# Fitting a nanobody to the helices of a PhoU domain protein

A methionine sits at the heart of this binding site, offering a flexible, greasy side chain with hydrophobic neighbours on one hand and charged ones on the other. It belongs to a PhoU domain-containing protein from Candidatus Berkelbacteria, and the binder is a 120-residue nanobody.

Target sequence: MTKERIIIESMASDLKRVCLGLERKSDKMAERFLAEAEKRRNEAVSIALPNYIKDILDKVSFLRNNIHQSRAAEDCLMYSVLLQNFARRK

Starting nanobody: QVQLVETGGGLVQAGGSLRLSCAASGNISGDTILGWFRQAPGKQRELVAAINSYFSTIYADSVKGRFTISRDNTKGSVYLQMNSLKPEDTAVYYCAALALLLDEELFDYWGRGTQVTVSS

Folding the sequences together gives this model.
């Protein structure tokens, strides 16, 4: 398993936990895993990645500002699913 | 339990258009991410476009501005309008339904694919 795959899979897992925290109305859970996802996003910005993955990384960088919008849980899940799908194919 | 069937593929000249449709049989939850992937001979399957239940979209850079994904939540259908087609778009196009469940791994459903061939 490559370092790139590990970073992307970890971020996908963190974003899944953000989505679960939002669905459960647990600000503590959502905040904890958003901080972890932000850390993994920062590790990922120097990796050679397809442009649509870089677009997802950019969307994650704005997720904190948008976390209370009604679409946030669904958008977060979408990012998690697409990152996981990408990582599984490496 | 979920079957995805793609239609609308075929042969088209460069600059032309095609509209792909994907019908789901079975239950598609509103949380499911719907999308289109493609695979050209000798290449890995790649994302073309994805759309969630709030209609947020992600597009591959190579298709932005030319392709439009849409979904009908009542029918459980997803569509891909492909305009300004190029020979590089030649591939088998797969409809996909992707979801994560609590405490479970990613599961995905894929259609059989539909061939799109763009001649110069």
């Amino acid at each position: 398993m490559t370092k790139e795959r590990i970073i992307i899979e970890s971020m996908a897992s963190d974003l899944k936990r953000v989505c679960l925290g939002l669905e459960r109305k647990s600000d503590k859970m959502a905040e904890r895993f958003l901080a972890e996802a932000e850390k993994r996003r920062n590790e990922a910005v120097s990796i050679a990645l397809p442009n649509y993955i870089k677009d997802i990384l950019d969307k994650v960088s704005f997720l904190r500002n948008n976390i209370h919008q009604s679409r946030a849980a669904e958008d977060c899940l979408m990012y998690s699913v697409l990152l996981q799908n990408f990582a599984r194919r490496k | 339990q979920v079957q995805l069937v793609e239609t609308g593929g075929g042969l088209v000249q460069a600059g032309g258009s095609l509209r792909l449709s994907c019908a789901a049989s079975g239950n598609i939850s509103g949380d499911t991410i719907l999308g289109w992937f493609r695979q050209a001979p000798g290449k890995q399957r790649e994302l073309v476009a994805a759309i969630n239940s709030y209609f947020s979209t992600i597009y591959a850079d190579s298709v932005k501005g030319r392709f439009t994904i849409s979904r009908d939540n009542t029918k459980g259908s997803v569509y891909l309008q492909m305009n300004s087609l190029k020979p590089e778009d030649t591939a088998v196009y797969y409809c996909a339904a992707l979801a994560l469940l609590l405490d479970e791994e990613l599961f995905d459903y894929w259609g059989r694919g539909t061939q799109v061939t763009v001649s110069s």

Every structure here comes from a model, and every effect on binding is computed from those structures rather than measured. Numbering is sequential along each chain, with no antibody scheme applied.

The methionine is the target's Met78. At the start, the nanobody's Ile33, Asn52 and Ile58 lie against it, the CDR2 loop reaches target Arg71, Glu74 and Asp75, and CDR3 covers target Lys16, Leu77 and Val81. Each round makes substitutions in the baseline, the best nanobody so far. Target residues are labelled as such; all others are the binder's.

## CDR3 beside target Leu77

In round 1, the p.Leu100Arg variant's predicted affinity rises above that of the starting design. Leucine rests against target Lys16 and Leu77, whereas arginine only grazes the latter. These contacts do not explain the gain, although a positive charge may suit the site's acidic residues. Arg100 joins the baseline.

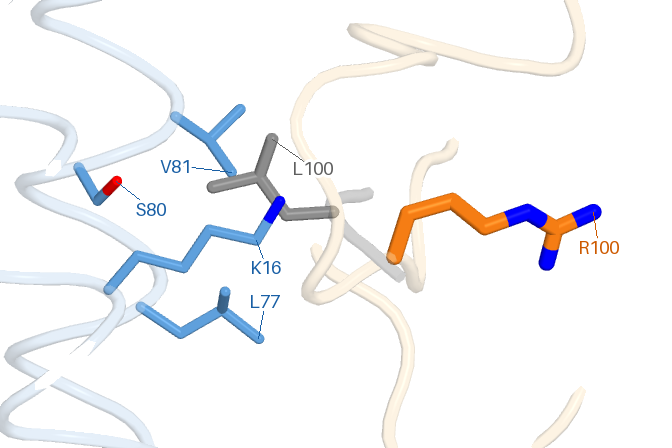
The p.Leu100Arg substitution, with the old side chain in gray, the new one in orange, and target Lys16, Leu77, Ser80 and Val81 in blue. These views use one predicted model apiece and draw its polar contacts as dashes; only those that persist from model to model count as bonds in the text.

## CDR2 along target Arg71 and Met78

Round 2 brings p.Phe55Leu, a neutral change for modelled binding. Either side chain only brushes target Arg71, so the ring appears dispensable. Elsewhere, Glu104 gains a backbone hydrogen bond to target Lys16, and Leu106 loses its packing against target Gln84 and Asn85. The baseline keeps Phe55.

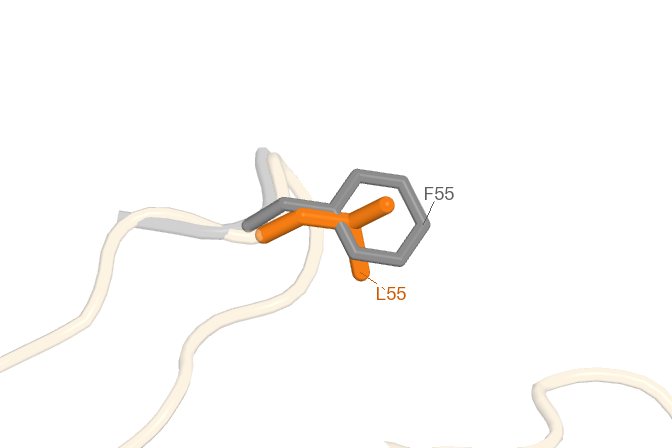
The p.Phe55Leu substitution, with no target residue near enough to draw.

Introducing p.Ala50Thr in round 3 lowers the computed affinity. Alanine fits against target Leu82, while threonine makes only glancing contact with target Met78 and Leu82. Neighbouring contacts rearrange, and Ser56 loses its hydrogen bond to target Arg71. A larger, partly polar side chain may sit poorly on this hydrophobic patch, and Ala50 stays.

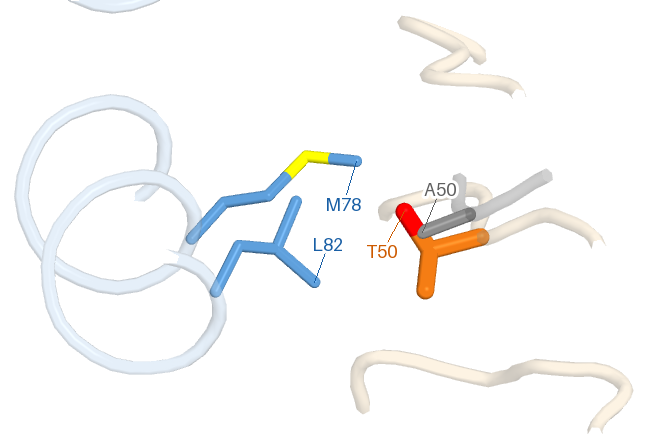
The p.Ala50Thr substitution beside target Met78 and Leu82.

In round 4, p.Thr57Leu is predicted to preserve affinity. Threonine skims target Lys59 and Met78, and leucine skims just the methionine, so the extra hydrophobic surface finds little to cover. Ile33 leaves target Val81 and Asn52 loses its bond to the backbone of target Glu74, at no evident net cost. The baseline is unchanged.

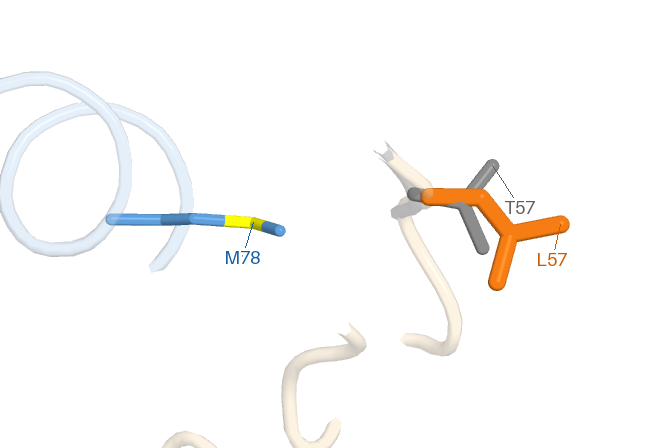
The p.Thr57Leu substitution near target Met78.

In round 5, the p.Ile51Val/p.Tyr54Arg/p.Tyr59Leu variant's expected affinity sinks below the baseline. Tyr54 lies across target Ser70, Arg71 and Glu74, hydrogen bonding to the serine's backbone and, through its own backbone, to the arginine. Arg54 keeps only the packing against target Glu74. Positions 51 and 59 have faint contacts before and after, while Ile58 comes off target Leu82. Losing the Tyr54 ring is a plausible cause, but the substitutions cannot be separated, and none is kept.

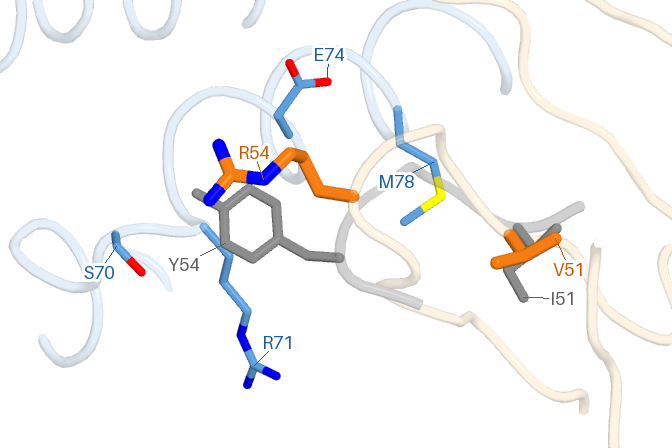
The p.Tyr54Arg and p.Ile51Val substitutions with target Ser70, Arg71, Glu74 and Met78.

## The loops near target Lys16 and Ser70

Round 6 introduces p.Leu101Tyr, which is modelled as neutral for binding. Leucine leans on target Leu77, but tyrosine finds no lasting partner, and Asp61 ends up near the like charge of target Asp55. The leucine's contact seems to contribute little, though it remains in the baseline.

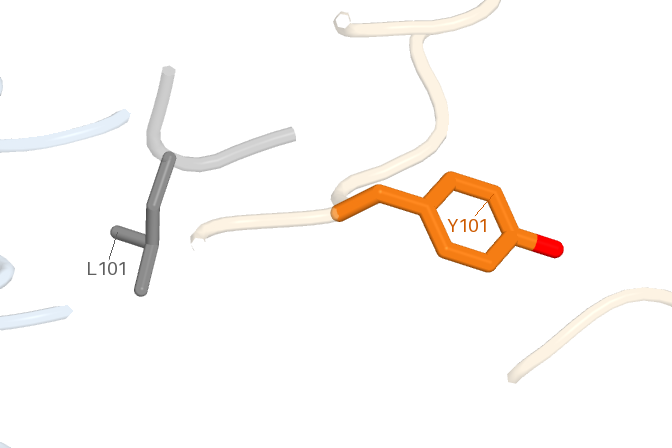
The p.Leu101Tyr substitution, with the old binder laid onto the new pose and no target residue close enough to draw.

Introducing p.Leu102Ser in round 7 keeps the predicted affinity where it is. Both residues make only slight contact with target Lys16. When a greasy side chain and a small polar one do equally well, the position is probably peripheral. Leu102 stays.

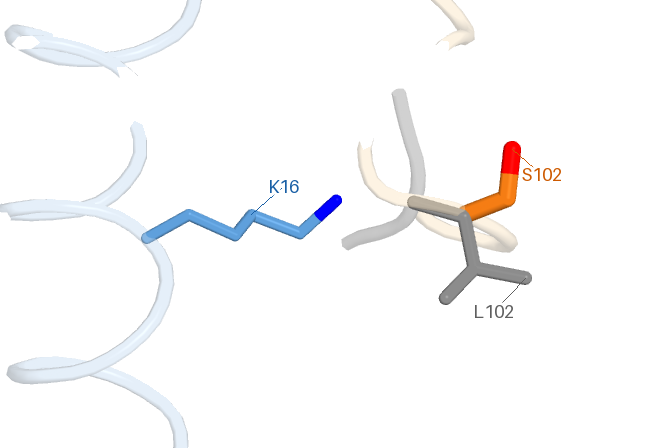
The p.Leu102Ser substitution near target Lys16.

In round 8, p.Tyr54His/p.Tyr59Asn/p.Asp103Glu is predicted to reduce affinity. His54 still lies against target Arg71 and Glu74, but lacks the tyrosine's hydrogen bonds and its reach to target Ser70. Asn59 gives up a faint contact with target Tyr52. Position 103 trades a salt bridge with target Lys16 for one with target Arg24, plus packing against target Leu20. The smaller ring at 54 may be responsible, though it is not tested alone. The baseline stands.

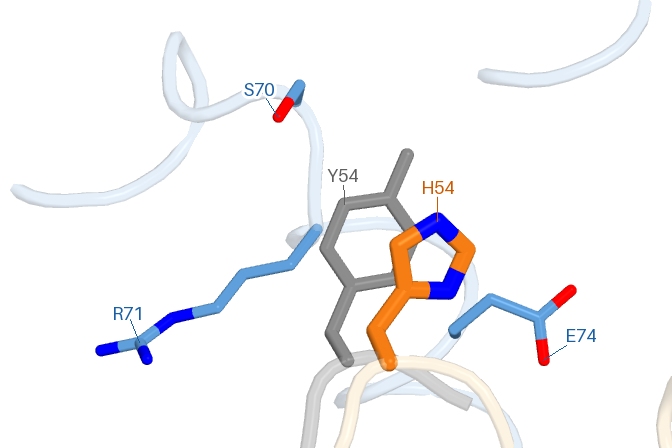
The p.Tyr54His substitution with target Ser70, Arg71 and Glu74.

## The helix from target Glu74 to Asn85

In round 9, the p.Ile51Leu variant's computed affinity falls below the baseline. Both isomers scarcely reach target Met78. Leu106 slips off target Gln84 and Asn85, but that also happens in the neutral round 2, so the contacts leave this result unexplained. Ile51 is retained.

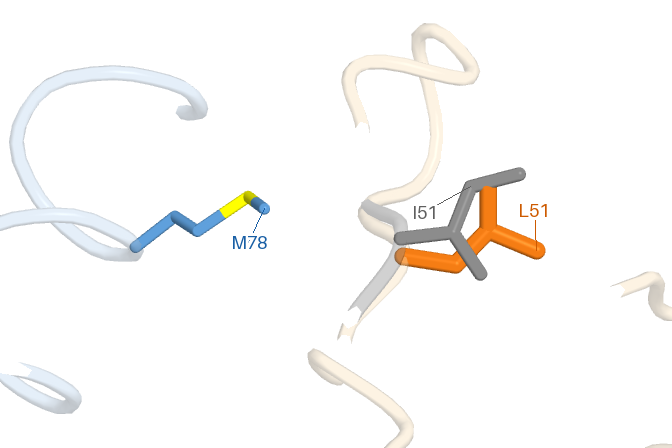
The p.Ile51Leu substitution near target Met78.

Round 10 brings p.Asn52Glu/p.Phe55Ile/p.Tyr59Phe, a large setback for predicted binding. In the baseline, Asn52 hydrogen bonds to target Asp75 and the backbone of target Glu74 while resting on target Met78; Phe55 and Tyr59 are marginal. The variant cannot be placed reliably, so it has no new contacts to interpret. Repulsion between Glu52 and the target's acidic pair is a reasonable guess, and the set is dropped.

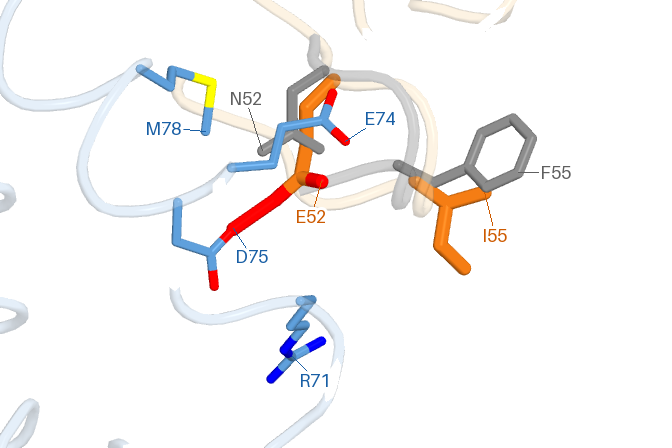
The p.Asn52Glu and p.Phe55Ile substitutions with target Arg71, Glu74, Asp75 and Met78.

Introducing p.Ile33Phe/p.Asn52Tyr/p.Ser56Val in round 11 sharply lowers the expected affinity, again without a trustworthy bound arrangement. Ile33 normally covers target Leu77, Met78 and Val81, and Ser56 hydrogen bonds to target Arg71 and Asp75. Valine has no hydroxyl for those bonds, and rings at 33 and 52 could crowd the target's methionine. Any of these could contribute, and none carries forward.

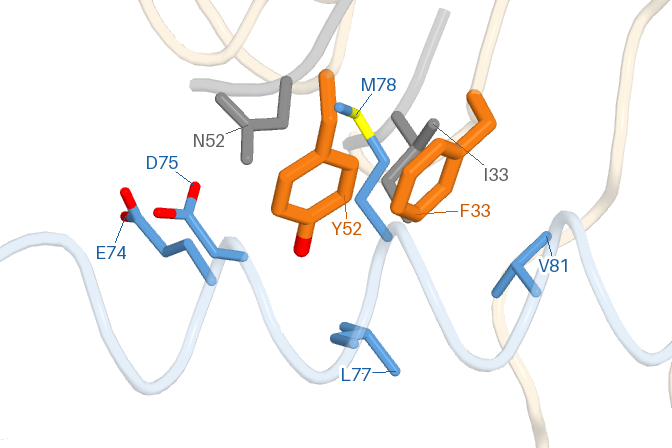
The p.Ile33Phe and p.Asn52Tyr substitutions with target Glu74, Asp75, Leu77, Met78 and Val81.

In round 12, p.Asn52Leu alone is predicted to reduce affinity greatly. Leucine is about the size of asparagine, but its side chain cannot hydrogen bond, and it simply rests against target Glu74. The nanobody shifts, pulling Ile33 off target Leu77 and Tyr54 off target Ser70 and Arg71. This suggests that the amide of Asn52 holds the surrounding interface in register. The asparagine stays.

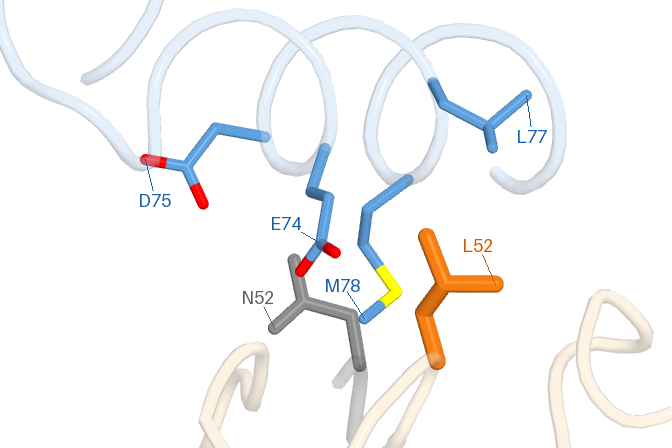
The p.Asn52Leu substitution with target Glu74, Asp75, Leu77 and Met78.

In round 13, the p.Leu106Lys variant's modelled affinity sinks far below the baseline. Leucine nestles against target Val81, Gln84 and Asn85, whereas the lysine variant has no dependable placement. A positive charge may be unwelcome on a partly hydrophobic surface near target Lys16 and Arg88. Leu106 is kept.

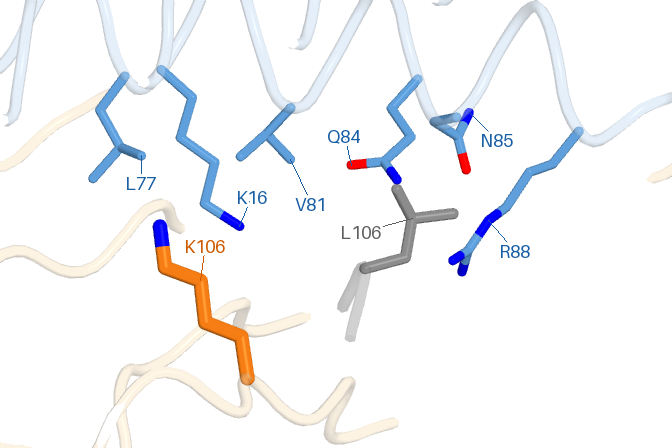
The p.Leu106Lys variant laid onto the earlier pose, with target Lys16, Leu77, Val81, Gln84, Asn85 and Arg88.

Round 14 introduces p.Ile51Phe, a major setback for computed binding. Like isoleucine, the ring hardly meets target Met78. Farther away, Leu47 leaves target Leu82, Leu106 leaves target Gln84 and Asn85, and Gln44 meets target Arg89 and Lys90. Together with round 9, this suggests that Ile51 matters indirectly, perhaps by supporting the shape of CDR2. It remains in place.

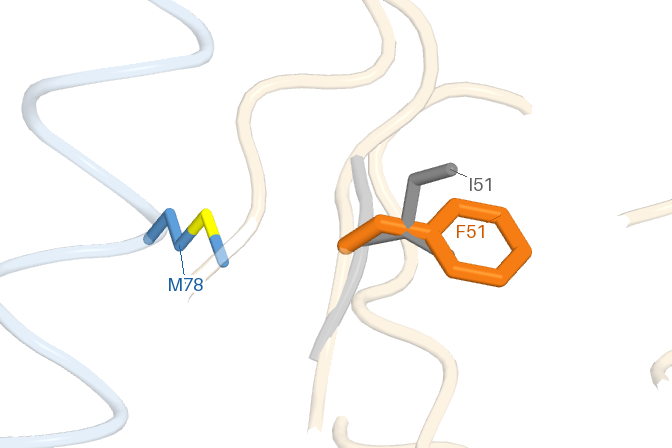
The p.Ile51Phe substitution near target Met78.

## CDR3 and its neighbouring loops

Introducing p.Leu98Val in round 15 raises the predicted affinity. Leucine presses against target Val81, the shorter valine touches it only lightly, and Leu106 loses its packing with target Asn85. The contacts do not account for the gain; possibly a smaller, branched residue lets the loop settle more comfortably. Val98 joins Arg100 in the baseline.

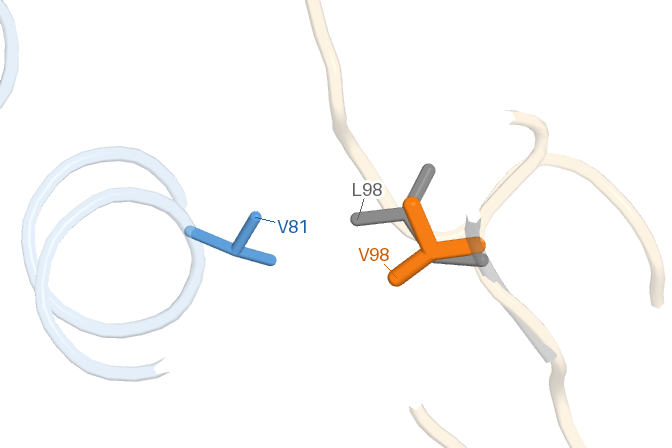
The p.Leu98Val substitution beside target Val81.

In round 16, p.Asp103Glu is predicted to preserve affinity. In this baseline, position 103 hydrogen bonds to target Lys16 through its backbone, which either acid can do. Phe37 gains packing against target Asn85, while Glu104 loses a salt bridge with target Arg88. Asp103 stays, and the result hints that round 8 suffers from its tyrosine replacements.

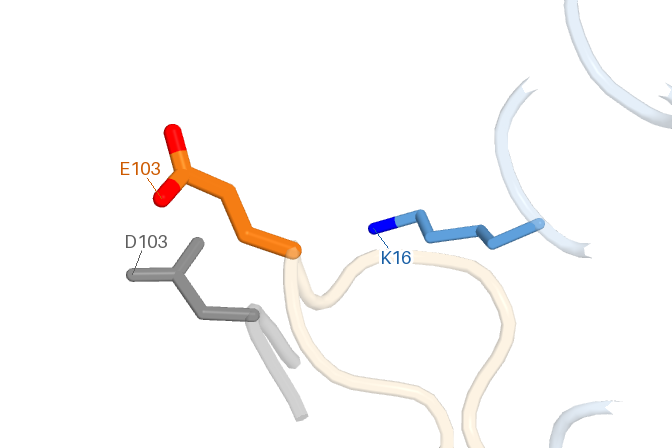
The p.Asp103Glu substitution beside target Lys16.

In round 17, the p.Glu104Gly variant's expected affinity stays level with the baseline. Glycine gives up the salt bridge with target Arg88 and has no stable contact, while Phe37 meets target Asn85 and Tyr54 bonds to the backbone of target Ser70. Either those gains compensate or the bridge is worth little, as is common for exposed ion pairs. Glu104 remains.

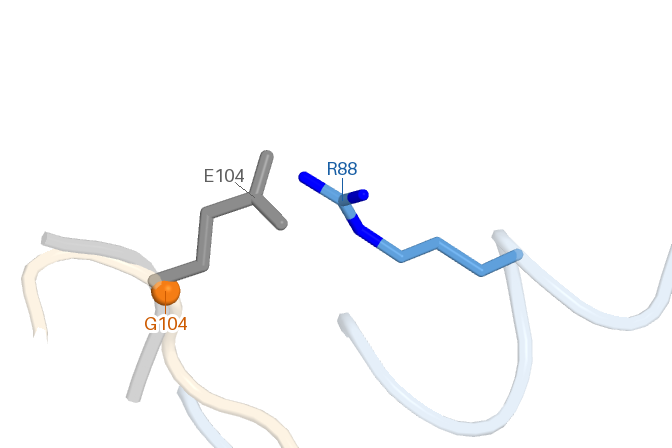
The p.Glu104Gly substitution near target Arg88.

Round 18 brings p.Asp31Gly/p.Ile33Trp/p.Tyr54Arg, a large setback for modelled binding. Gly31 loses a faint contact with target Glu74. Trp33 keeps target Met78 and Val81 but exchanges target Leu77 for Leu82. Arg54 leaves target Ser70 and forms a salt bridge with target Glu74, while Arg100 loses the bridge it makes to that same residue in this baseline. Ile58 and Asp103 also lose contacts. The new ion pair may merely displace an existing one, and tryptophan may be too bulky, but neither effect is isolated. The set is discarded.

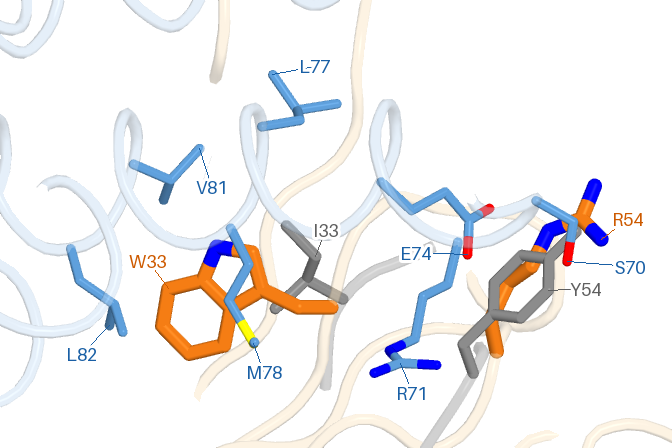
The p.Tyr54Arg and p.Ile33Trp substitutions with target Ser70, Arg71, Glu74, Leu77, Met78, Val81 and Leu82.

Introducing p.Ser29Phe/p.Glu105Gly/p.Asp108Glu in round 19 raises the computed affinity. Positions 29 and 108 have no persistent target contact before or after. Glu105 forms a salt bridge with target Lys16 and lies against target Leu77, whereas glycine only skims target Lys16, Val81 and Gln84. Phe37 gains packing against target Asn85. Glycine may relax CDR3, but the contacts offer no clear explanation and no single substitution can take the credit. All three are kept.

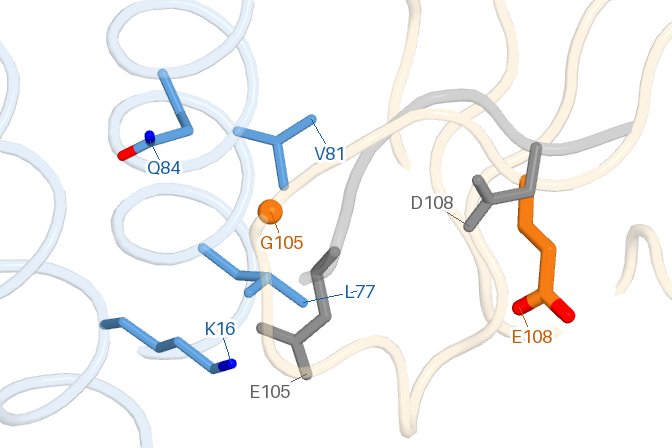
The p.Glu105Gly and p.Asp108Glu substitutions with target Lys16, Leu77, Val81 and Gln84.

## The whole interface

The best design is p.Ser29Phe/p.Leu98Val/p.Leu100Arg/p.Glu105Gly/p.Asp108Glu. It is predicted to bind far better than the starting nanobody, and its interface is modelled with confidence.

Final sequence: QVQLVETGGGLVQAGGSLRLSCAASGNIFGDTILGWFRQAPGKQRELVAAINSYFSTIYADSVKGRFTISRDNTKGSVYLQMNSLKPEDTAVYYCAAVARLLDEGLFEYWGRGTQVTVSS

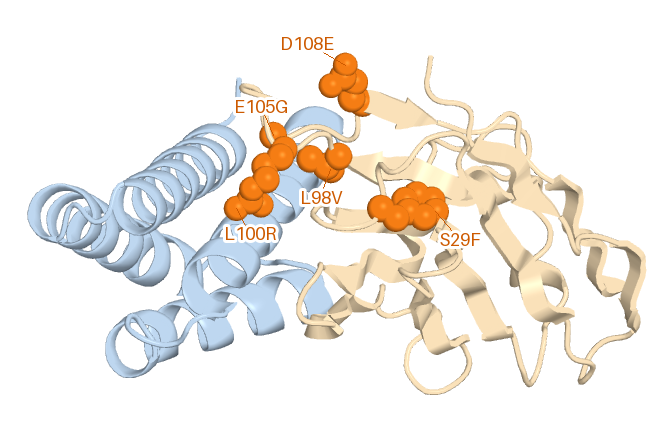
The final complex, with the target in pale blue, the binder in pale orange and the side chains that differ from the start as orange spheres.

The predictions favor compact hydrophobic side chains over target Leu77, Met78, Val81 and Leu82. Ile33, Ala50, Ile58 and Val98 provide that cover, helped by Leu47 and Phe107. Bigger is not automatically better: alanine outperforms threonine at 50, and valine outperforms leucine at 98.

At target Arg71, Glu74 and Asp75, they favor neutral hydrogen-bonding partners. Asn52 has the clearest support, while the case for Tyr54 and Ser56 rests on their contacts and on combined substitutions. Charge depends on placement. Arginine suits position 100, where it ends up bridging target Glu23 and Glu74, but position 106, finally against target Gln84 and Arg88, strongly prefers leucine to lysine.

Positions 55, 57 and 101 through 104 tolerate the single substitutions tried. What the predictions argue against is removing the amide at 52, putting a positive charge at 106, or replacing Ile51 with leucine or phenylalanine, however little that residue seems to touch the target.